# Nanobody binding at the strand and helix face of a HicB antitoxin

This site asks a binder to cover exposed aromatic and aliphatic side chains while also accommodating the acidic residues around them. Burying nonpolar surface usually helps binding, but burying a carboxylate without a partner is costly. The target is a bacterial type II toxin-antitoxin system HicB family antitoxin, possibly a single domain of it, and the binder is a 113-residue nanobody (VHH).

Target sequence: MTTKSRPKSLRLTAEVWKEGSMYTAYCRELDLASCGRTIEEAWNNLREVFQIFLKETSQKGTLKELLAEAGLMDQGDRIGRPEHFIGHLELPLPS

Starting nanobody: QVQLVESGGGLVQPGRSLRLSCAASGYNIKFKPLAWYRQAPGKQRELVASIYADDNTIYADSVKGRFTISRDNGKNTVYLQMNSLKPEDTAVYYCNVRFHDYWGQGTQVTVSS

A model of the two together, with the target as the first chain:
């Protein structure tokens, strides 16, 4: 039997912003998005898009290749982007 | 490689309708966030409508209730149905895979009496 455990999760990033009366949720790694009337709704709708995407690509046998093309690597306990740091920079505007 | 080709623009009177089409080749639009943008002379390009993999949509306030974005994954095509057109809708309309630099050449829509 193998002693190597499979990754238990897929780590992705998502950002949400307001566009008119709606919020857009976007995942750059997989190029997936959705929207909603609230941040929570947009976030949850994006999660559902992930579930559909994972199901369909797994059934087609294309999931592993698509994750690799997106730069998502086995990190032990999860699949995700290696050495991926997210932050905000706040810079003054010129006068 | 990736090509987006818009069609269906033209000159129409206010209150009339047009249907724009955007055929994609070299790129499968299934699951992808798709949009129509427009740019009038001397103005910034603005988002008109977006459609997502779950068929949720966003519309600019200025077109809500008049325009409908849709897609046909089998034809790899996205549409914009534009009803009750106003002179303010005059612009070059572009389709785009959102958050990517895949743009068509645009199609001119002119609404004038």
């Amino acid at each position: 039997m193998t002693t190597k455990s499979r990754p238990k999760s897929l780590r992705l990033t998502a950002e949400v912003w307001k566009e008119g009366s709606m919020y857009t949720a976007y995942c750059r790694e997989l190029d997936l998005a959705s929207c909603g009337r609230t941040i929570e709704e947009a976030w949850n709708n994006l999660r559902e898009v992930f579930q559909i995407f994972l199901k369909e690509t797994s059934q087609k046998g294309t999931l592993k290749e698509l994750l690799a093309e997106a730069g998502l690597m086995d990190q032990g306990d999860r699949i995700g982007r290696p050495e991926h740091f997210i932050g905000h920079l706040e810079l003054p505007l010129p006068s | 490689q990736v090509q987006l080709v818009e069609s269906g623009g033209g000159l129409v009177q206010p209150g009339r309708s047009l249907r724009l089409s955007c055929a994609a080749s070299g790129y499968n639009i299934k699951f992808k966030p798709l949009a129509w943008y427009r740019q009038a002379p001397g103005k910034q390009r603005e988002l008109v409508a977006s459609i997502y993999a779950d068929d949720n949509t966003i519309y600019a306030d200025s077109v809500k209730g008049r325009f409908t974005i849709s897609r046909d994954n089998g034809k790899n095509t996205v549409y914009l149905q534009m009803n009750s057109l106003k002179p303010e809708d005059t612009a070059v309309y572009y389709c785009n895979v959102r958050f990517h630099d895949y743009w068509g050449q645009g199609t001119q829509v002119t609404v004038s009496s």

Residues are numbered sequentially along each chain, not by an antibody scheme. All structures and outcomes here come from computation, and no affinity has been measured.

The target's strands present Trp17, Glu19, Met22, Thr24, Tyr26 and the stretch from Asp31 to Cys35. Its helical surface adds Asn45, Glu48, Val49, Ile52, Phe53 and Glu56. Each trial mutates the parent, meaning the best design so far, and is compared with it.

## CDR2 and CDR3 over the target's strands

In trial 1, p.Tyr52Glu + p.Phe99Ser makes predicted binding far weaker. In the parent, binder Tyr52 lies across target Thr24, Ala33, Ser34 and Cys35 and hydrogen bonds to Thr24, while binder Phe99 rests against target Trp17 and Tyr26. The mutant cannot be placed reliably on the target. Replacing both rings with polar groups probably removes much of the buried surface, though the loss cannot be divided between them.

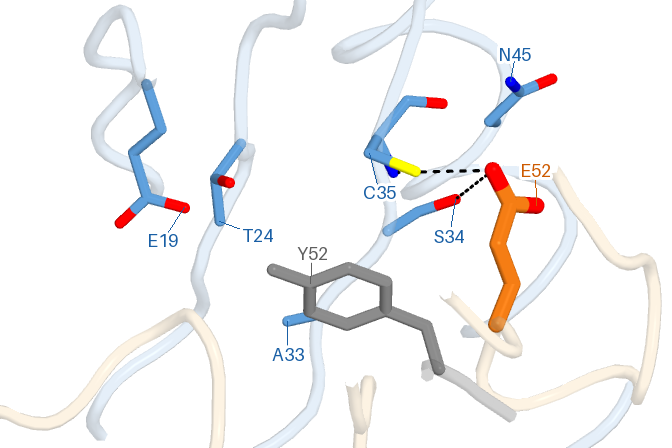
The p.Tyr52Glu site beside target Thr24, Ala33, Ser34 and Cys35, with the old side chain in gray, the new one in orange and target residues in blue. Here and below, any dashes link polar atoms that lie close in one sampled model; the text follows the consensus of the predictions, so the two can differ.

Trial 2, p.Phe99Ile, is expected to give a much weaker binder. The CDR3 ring that met target Trp17 and Tyr26 becomes a branched aliphatic group, and the model finds no dependable binding geometry. Isoleucine is hydrophobic too, so these target aromatics may need the flat face and reach of a ring.

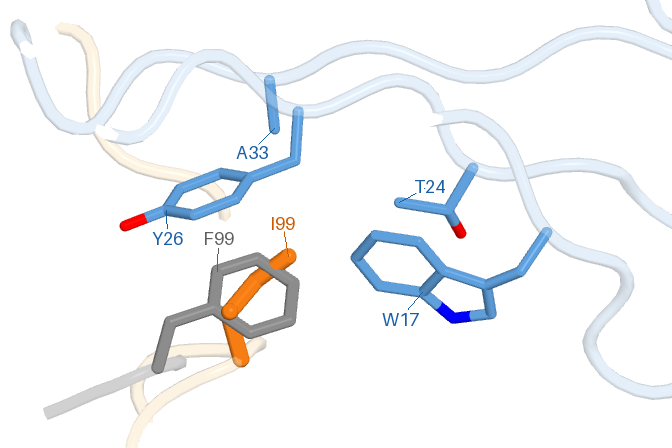
Close-up of p.Phe99Ile with target Trp17, Thr24, Tyr26 and Ala33.

With p.Ile58Gly in trial 3, predicted binding is about unchanged, and the parent stays. Binder Ile58 in CDR2 touches target Met22 and Cys35, whereas glycine only grazes Cys35. Binder Asn56 gains a hydrogen bond to the backbone of target Cys35, and binder Tyr52 loses its contact and hydrogen bond with target Thr24. Either these shifts offset the loss or the isoleucine contributes little.

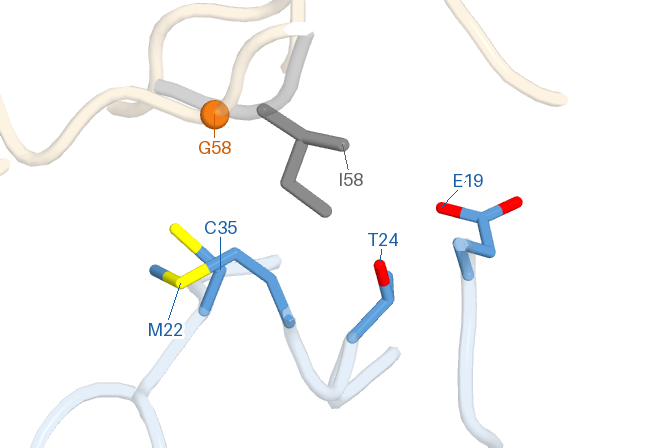
The p.Ile58Gly site with target Glu19, Met22, Thr24 and Cys35.

Trial 4 tests p.Phe99Leu, and the modelled interaction gets weaker. Where phenylalanine sat against target Trp17 and Tyr26, the placement is again uncertain. Leucine costs less than isoleucine, perhaps because it branches at the same carbon as phenylalanine, but it still lacks an aromatic face.

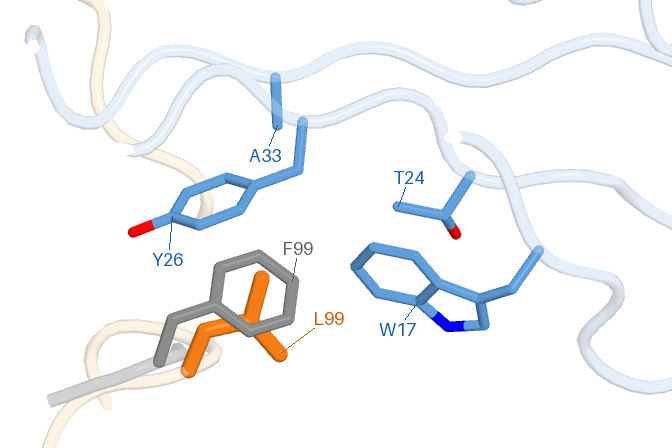
Binder mutation p.Phe99Leu near target Trp17, Tyr26 and Ala33.

## CDR1 at the target's helix

The p.Phe31Asn mutant of trial 5 is less likely to bind, by the model. Binder Phe31 nestles among target Leu32, Ile52, Phe53 and Glu56, where strand and helix meet. Asparagine makes only glancing contact with target Asp31, Leu32 and Glu56. A small polar amide probably leaves this largely nonpolar patch uncovered.

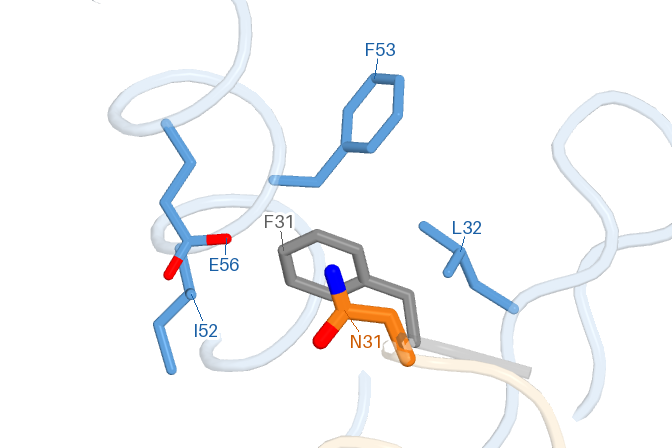
View of p.Phe31Asn among target Leu32, Ile52, Phe53 and Glu56.

## CDR2 around target Ser34 and Cys35

In trial 6, p.Tyr52Asn is computed to be strongly unfavorable. The binder's tyrosine spanned target Thr24 and Ala33 through Cys35, and without it the model settles on no clear arrangement. Asparagine can still form hydrogen bonds, so the missing ring surface is the likelier cause.

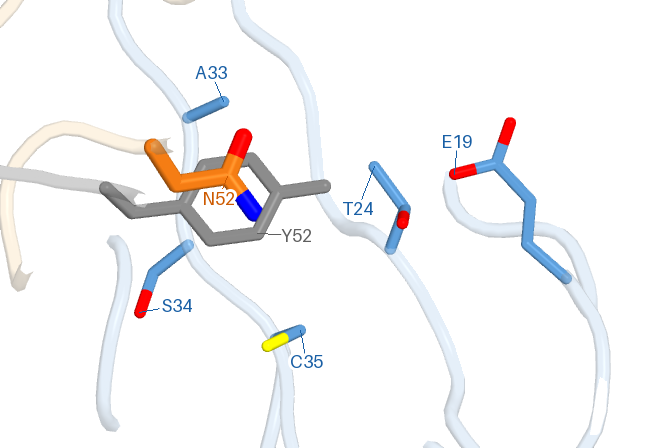
Close-up of p.Tyr52Asn with target Thr24, Ala33, Ser34 and Cys35.

Predicted binding is also far weaker with p.Tyr52Ser, trial 7, and the placement is again unreliable. Serine keeps a hydroxyl but holds it close to the backbone, with little bulk to cover the target strands. This supports the inference that binder position 52 needs a broad side chain.

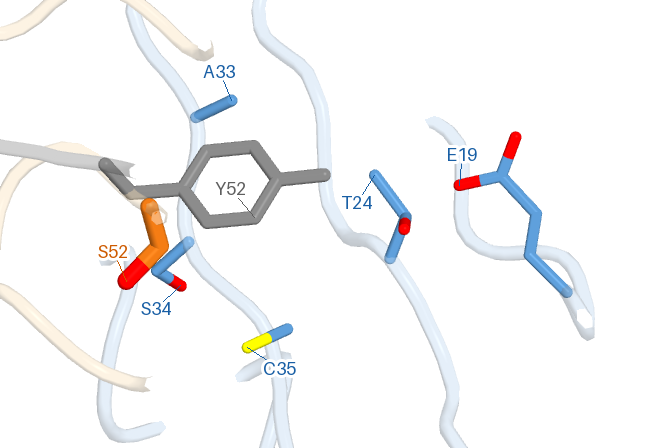
The p.Tyr52Ser site facing target Thr24, Ala33, Ser34 and Cys35.

Trial 8, p.Asp54Asn, yields what is expected to be a weaker binder. Binder Asp54 hydrogen bonds to target Ser34 and touches Val49. Asparagine contacts target Glu48 and Val49 but loses that bond, suggesting that the serine prefers a carboxylate as its acceptor. Binder Asn56 and Tyr52 also shift their contacts as in trial 3, where there was no net predicted cost.

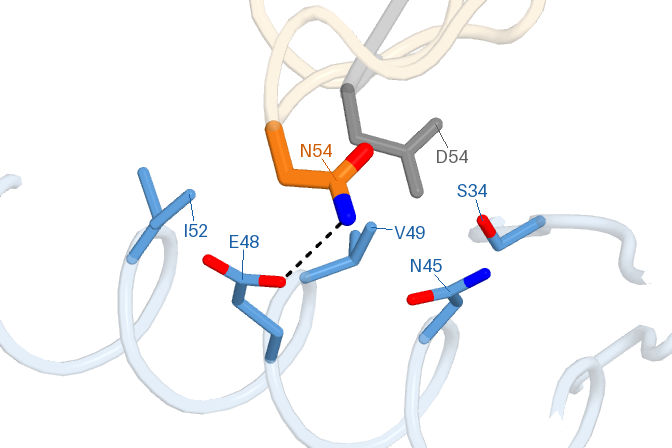
Binder mutation p.Asp54Asn with target Ser34, Glu48 and Val49.

In trial 9, p.Ile58Met makes the modelled interaction stronger, and this design becomes the parent. Isoleucine met target Met22 and Cys35, while the longer, flexible methionine reaches target Glu19 and Met22. That reach may let it fit the strand surface better. Binder Asp54 now lies near the like charge of target Glu48. Binder Asn56 again bonds to the target Cys35 backbone and binder Tyr52 again leaves target Thr24, but these shifts have now accompanied three different outcomes and explain little.

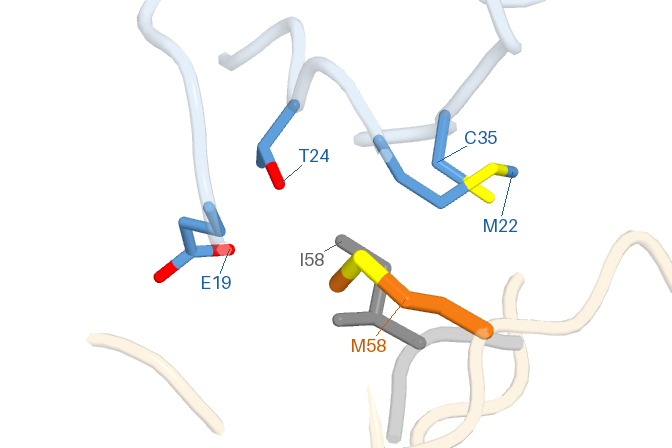
View of p.Ile58Met beside target Glu19, Met22, Thr24 and Cys35.

## CDR3 beside target Trp17 and Glu19

Trial 10 combines p.Arg98Lys + p.Phe99Tyr, and predicted binding is weaker. Binder Lys98 keeps arginine's salt bridge to target Glu19, and Tyr99 still lies against target Trp17 and Tyr26. Elsewhere, binder Phe31 gains contact with target Leu32, binder Lys32 hydrogen bonds to the target Leu30 backbone, and binder Tyr52 regains its bond to target Thr24. Binder Asp54 is also no longer close to target Glu48. These changes look helpful and do not explain the decline.

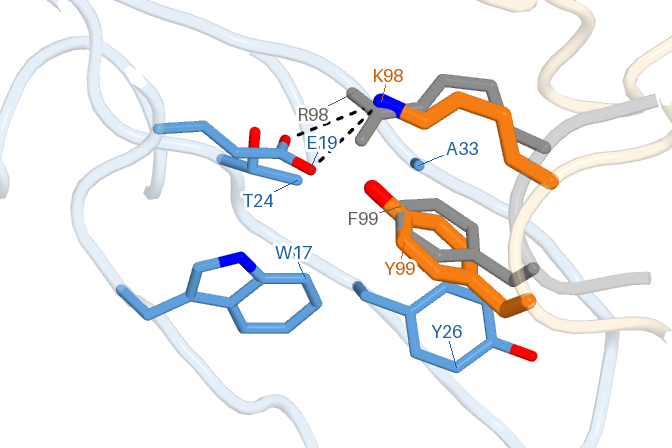
Close-up of p.Arg98Lys + p.Phe99Tyr with target Trp17, Glu19 and Tyr26.

On its own in trial 11, p.Phe99Tyr is computed to be unfavorable, so it could account for the previous result without the lysine. The ring keeps its contacts with target Trp17 and Tyr26, and binder Asp54 again loses its proximity to target Glu48. The contacts show no cause, although the added hydroxyl may be awkward to fit or costly to strip of water.

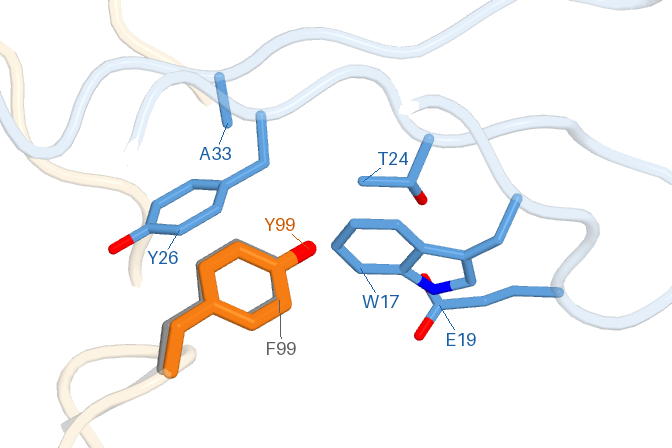
The p.Phe99Tyr site with target Trp17, Glu19, Thr24 and Tyr26.

## CDR1 and CDR2 along the helical side

With p.Tyr27Leu + p.Asn56Gln in trial 12, the nanobody is more likely to bind, by the model, and both mutations are carried forward. Binder Tyr27 in CDR1 only brushes target Asp31 in this parent, and leucine has no persistent target contact. In CDR2, the longer Gln56 trades asparagine's contact and backbone bond with target Cys35 for contact with target Asn45. Binder Phe31 gains contact with target Leu32, and binder Lys30 is no longer near target Lys60. Reaching the helix or easing that repulsion may help, but neither mutation is tested alone.

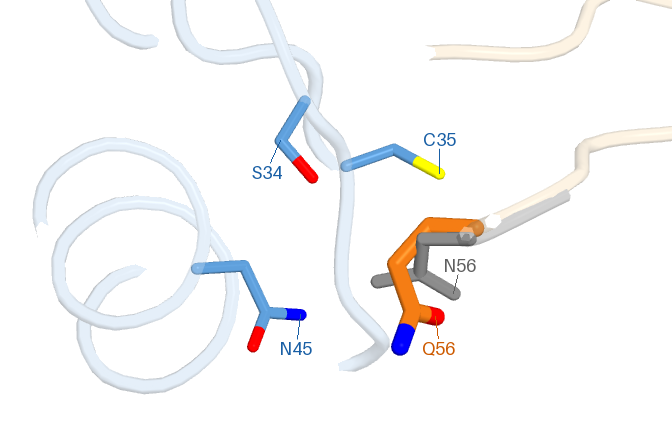
Binder mutation p.Asn56Gln with target Ser34, Cys35 and Asn45.

Trial 13, p.Lys30Arg, gives stronger predicted binding and a new parent. Both side chains form a salt bridge from CDR1 to target Glu56, so the contacts alone do not explain the gain. Arginine's flat guanidinium group may pair with the carboxylate in a better geometry.

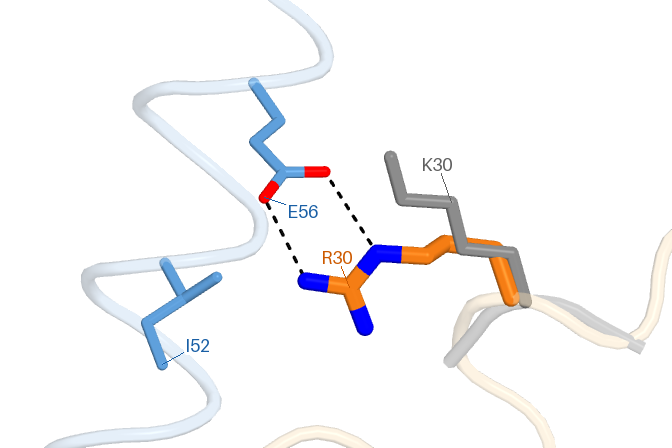
View of p.Lys30Arg near target Ile52 and Glu56.

## Loop contacts across the central strands

In trial 14, p.Tyr52Phe leaves the modelled interaction about the same, and the parent is retained. Phenylalanine keeps tyrosine's contacts with target Ala33, Ser34 and Cys35 and adds Thr24. Binder Met58 loses touch with target Glu19, framework Lys64 loses its hydrogen bond to target Ser21, and binder Asp54 is no longer near target Glu48. Together with the asparagine and serine results, this suggests that the ring matters and its hydroxyl is dispensable.

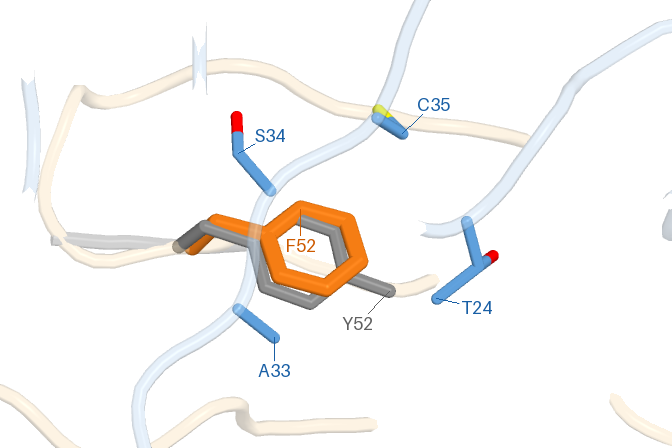
Close-up of p.Tyr52Phe over target Thr24, Ala33, Ser34 and Cys35.

Trial 15, p.Lys32Arg + p.Met58Arg + p.Phe99Tyr, is expected to produce a far weaker binder. Binder Arg32 keeps the salt bridge to target Asp31 and lies more closely against it. Binder Arg58 forms a salt bridge and a backbone hydrogen bond with target Glu19, but gives up methionine's contacts with target Met22 and Cys35. Binder Tyr99 adds target Thr24 to its aromatic neighbors, binder Phe31 gains target Thr57, and binder Lys64 loses its bond to target Ser21. Tyr99 was already unfavorable in the model, and a charge beside target Met22 may add to the cost, but neither arginine's effect is isolated.

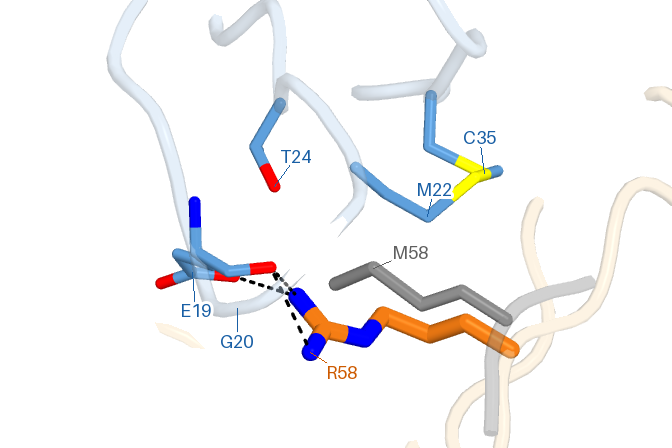
The p.Met58Arg site with target Glu19, Met22, Thr24 and Cys35.

For p.Pro33Ala + p.Tyr52Phe + p.Ala53Pro in trial 16, predicted binding is stronger, and all three mutations are kept. In CDR1, alanine only skims target Ala33, which proline lay against. Binder Phe52 again adds target Thr24 to its contacts, binder Pro53 retains alanine's contact with target Val49, and binder Phe99 now reaches target Ala33. Removing one proline may make room for Phe99, while adding the other may stiffen CDR2. Since p.Tyr52Phe alone was neutral, the gain probably involves the proline changes, singly or in combination.

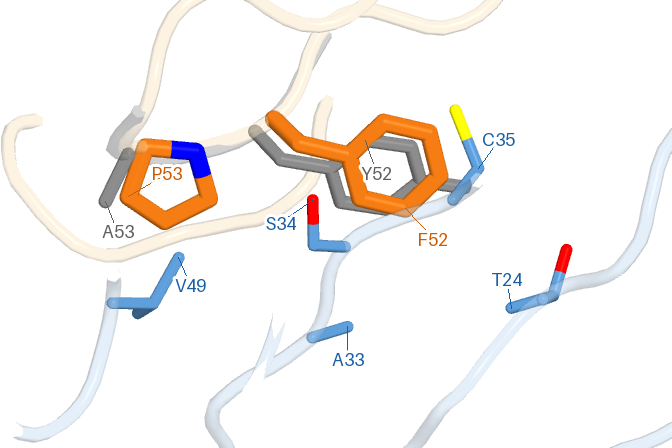
View of p.Tyr52Phe + p.Ala53Pro with target Thr24, Ala33, Ser34, Cys35 and Val49.

## The interface as a whole

The trial 16 design is the best overall. It has a confidently modelled interface and is expected to be a far stronger binder than the starting nanobody. It carries p.Tyr27Leu + p.Lys30Arg + p.Pro33Ala + p.Tyr52Phe + p.Ala53Pro + p.Asn56Gln + p.Ile58Met.

Final nanobody: QVQLVESGGGLVQPGRSLRLSCAASGLNIRFKALAWYRQAPGKQRELVASIFPDDQTMYADSVKGRFTISRDNGKNTVYLQMNSLKPEDTAVYYCNVRFHDYWGQGTQVTVSS

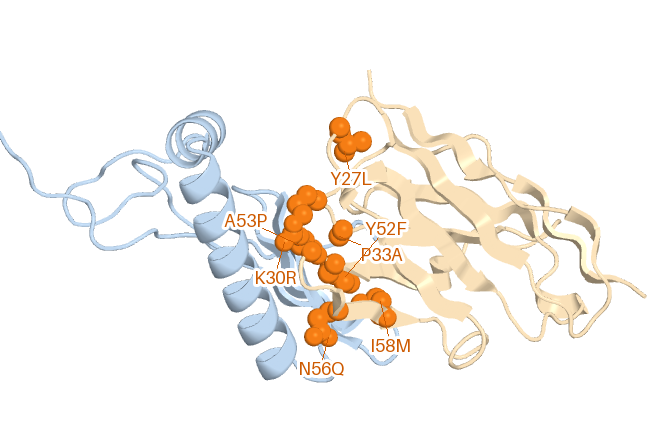
The whole final complex, with the target in pale blue, the binder in pale orange and side chains that differ from the start as orange spheres.

The predictions favor a binder built around three aromatic positions: Phe31 against target Leu32, Ile52 and Phe53; phenylalanine or tyrosine at 52 over target Ala33 through Cys35; and Phe99 against target Trp17 and Tyr26. Around these, they favor Met58 beside target Met22, Arg30 paired with target Glu56, and Asp54 bonded to target Ser34 despite the nearby Glu48. Binder Lys32 and His100 meet target Asp31, and binder Arg98 meets target Glu19, though none of these is tested alone. Binder Leu27, Ala33, Pro53 and Gln56 are supported only as parts of combinations.

The changes to avoid, by the model, are small polar residues at binder positions 31 and 52, aliphatic residues or tyrosine at 99, and an amide in place of the acid at 54. Extra polar contacts do not reliably improve predicted binding here, so covering the target's nonpolar patches with well-shaped side chains comes first.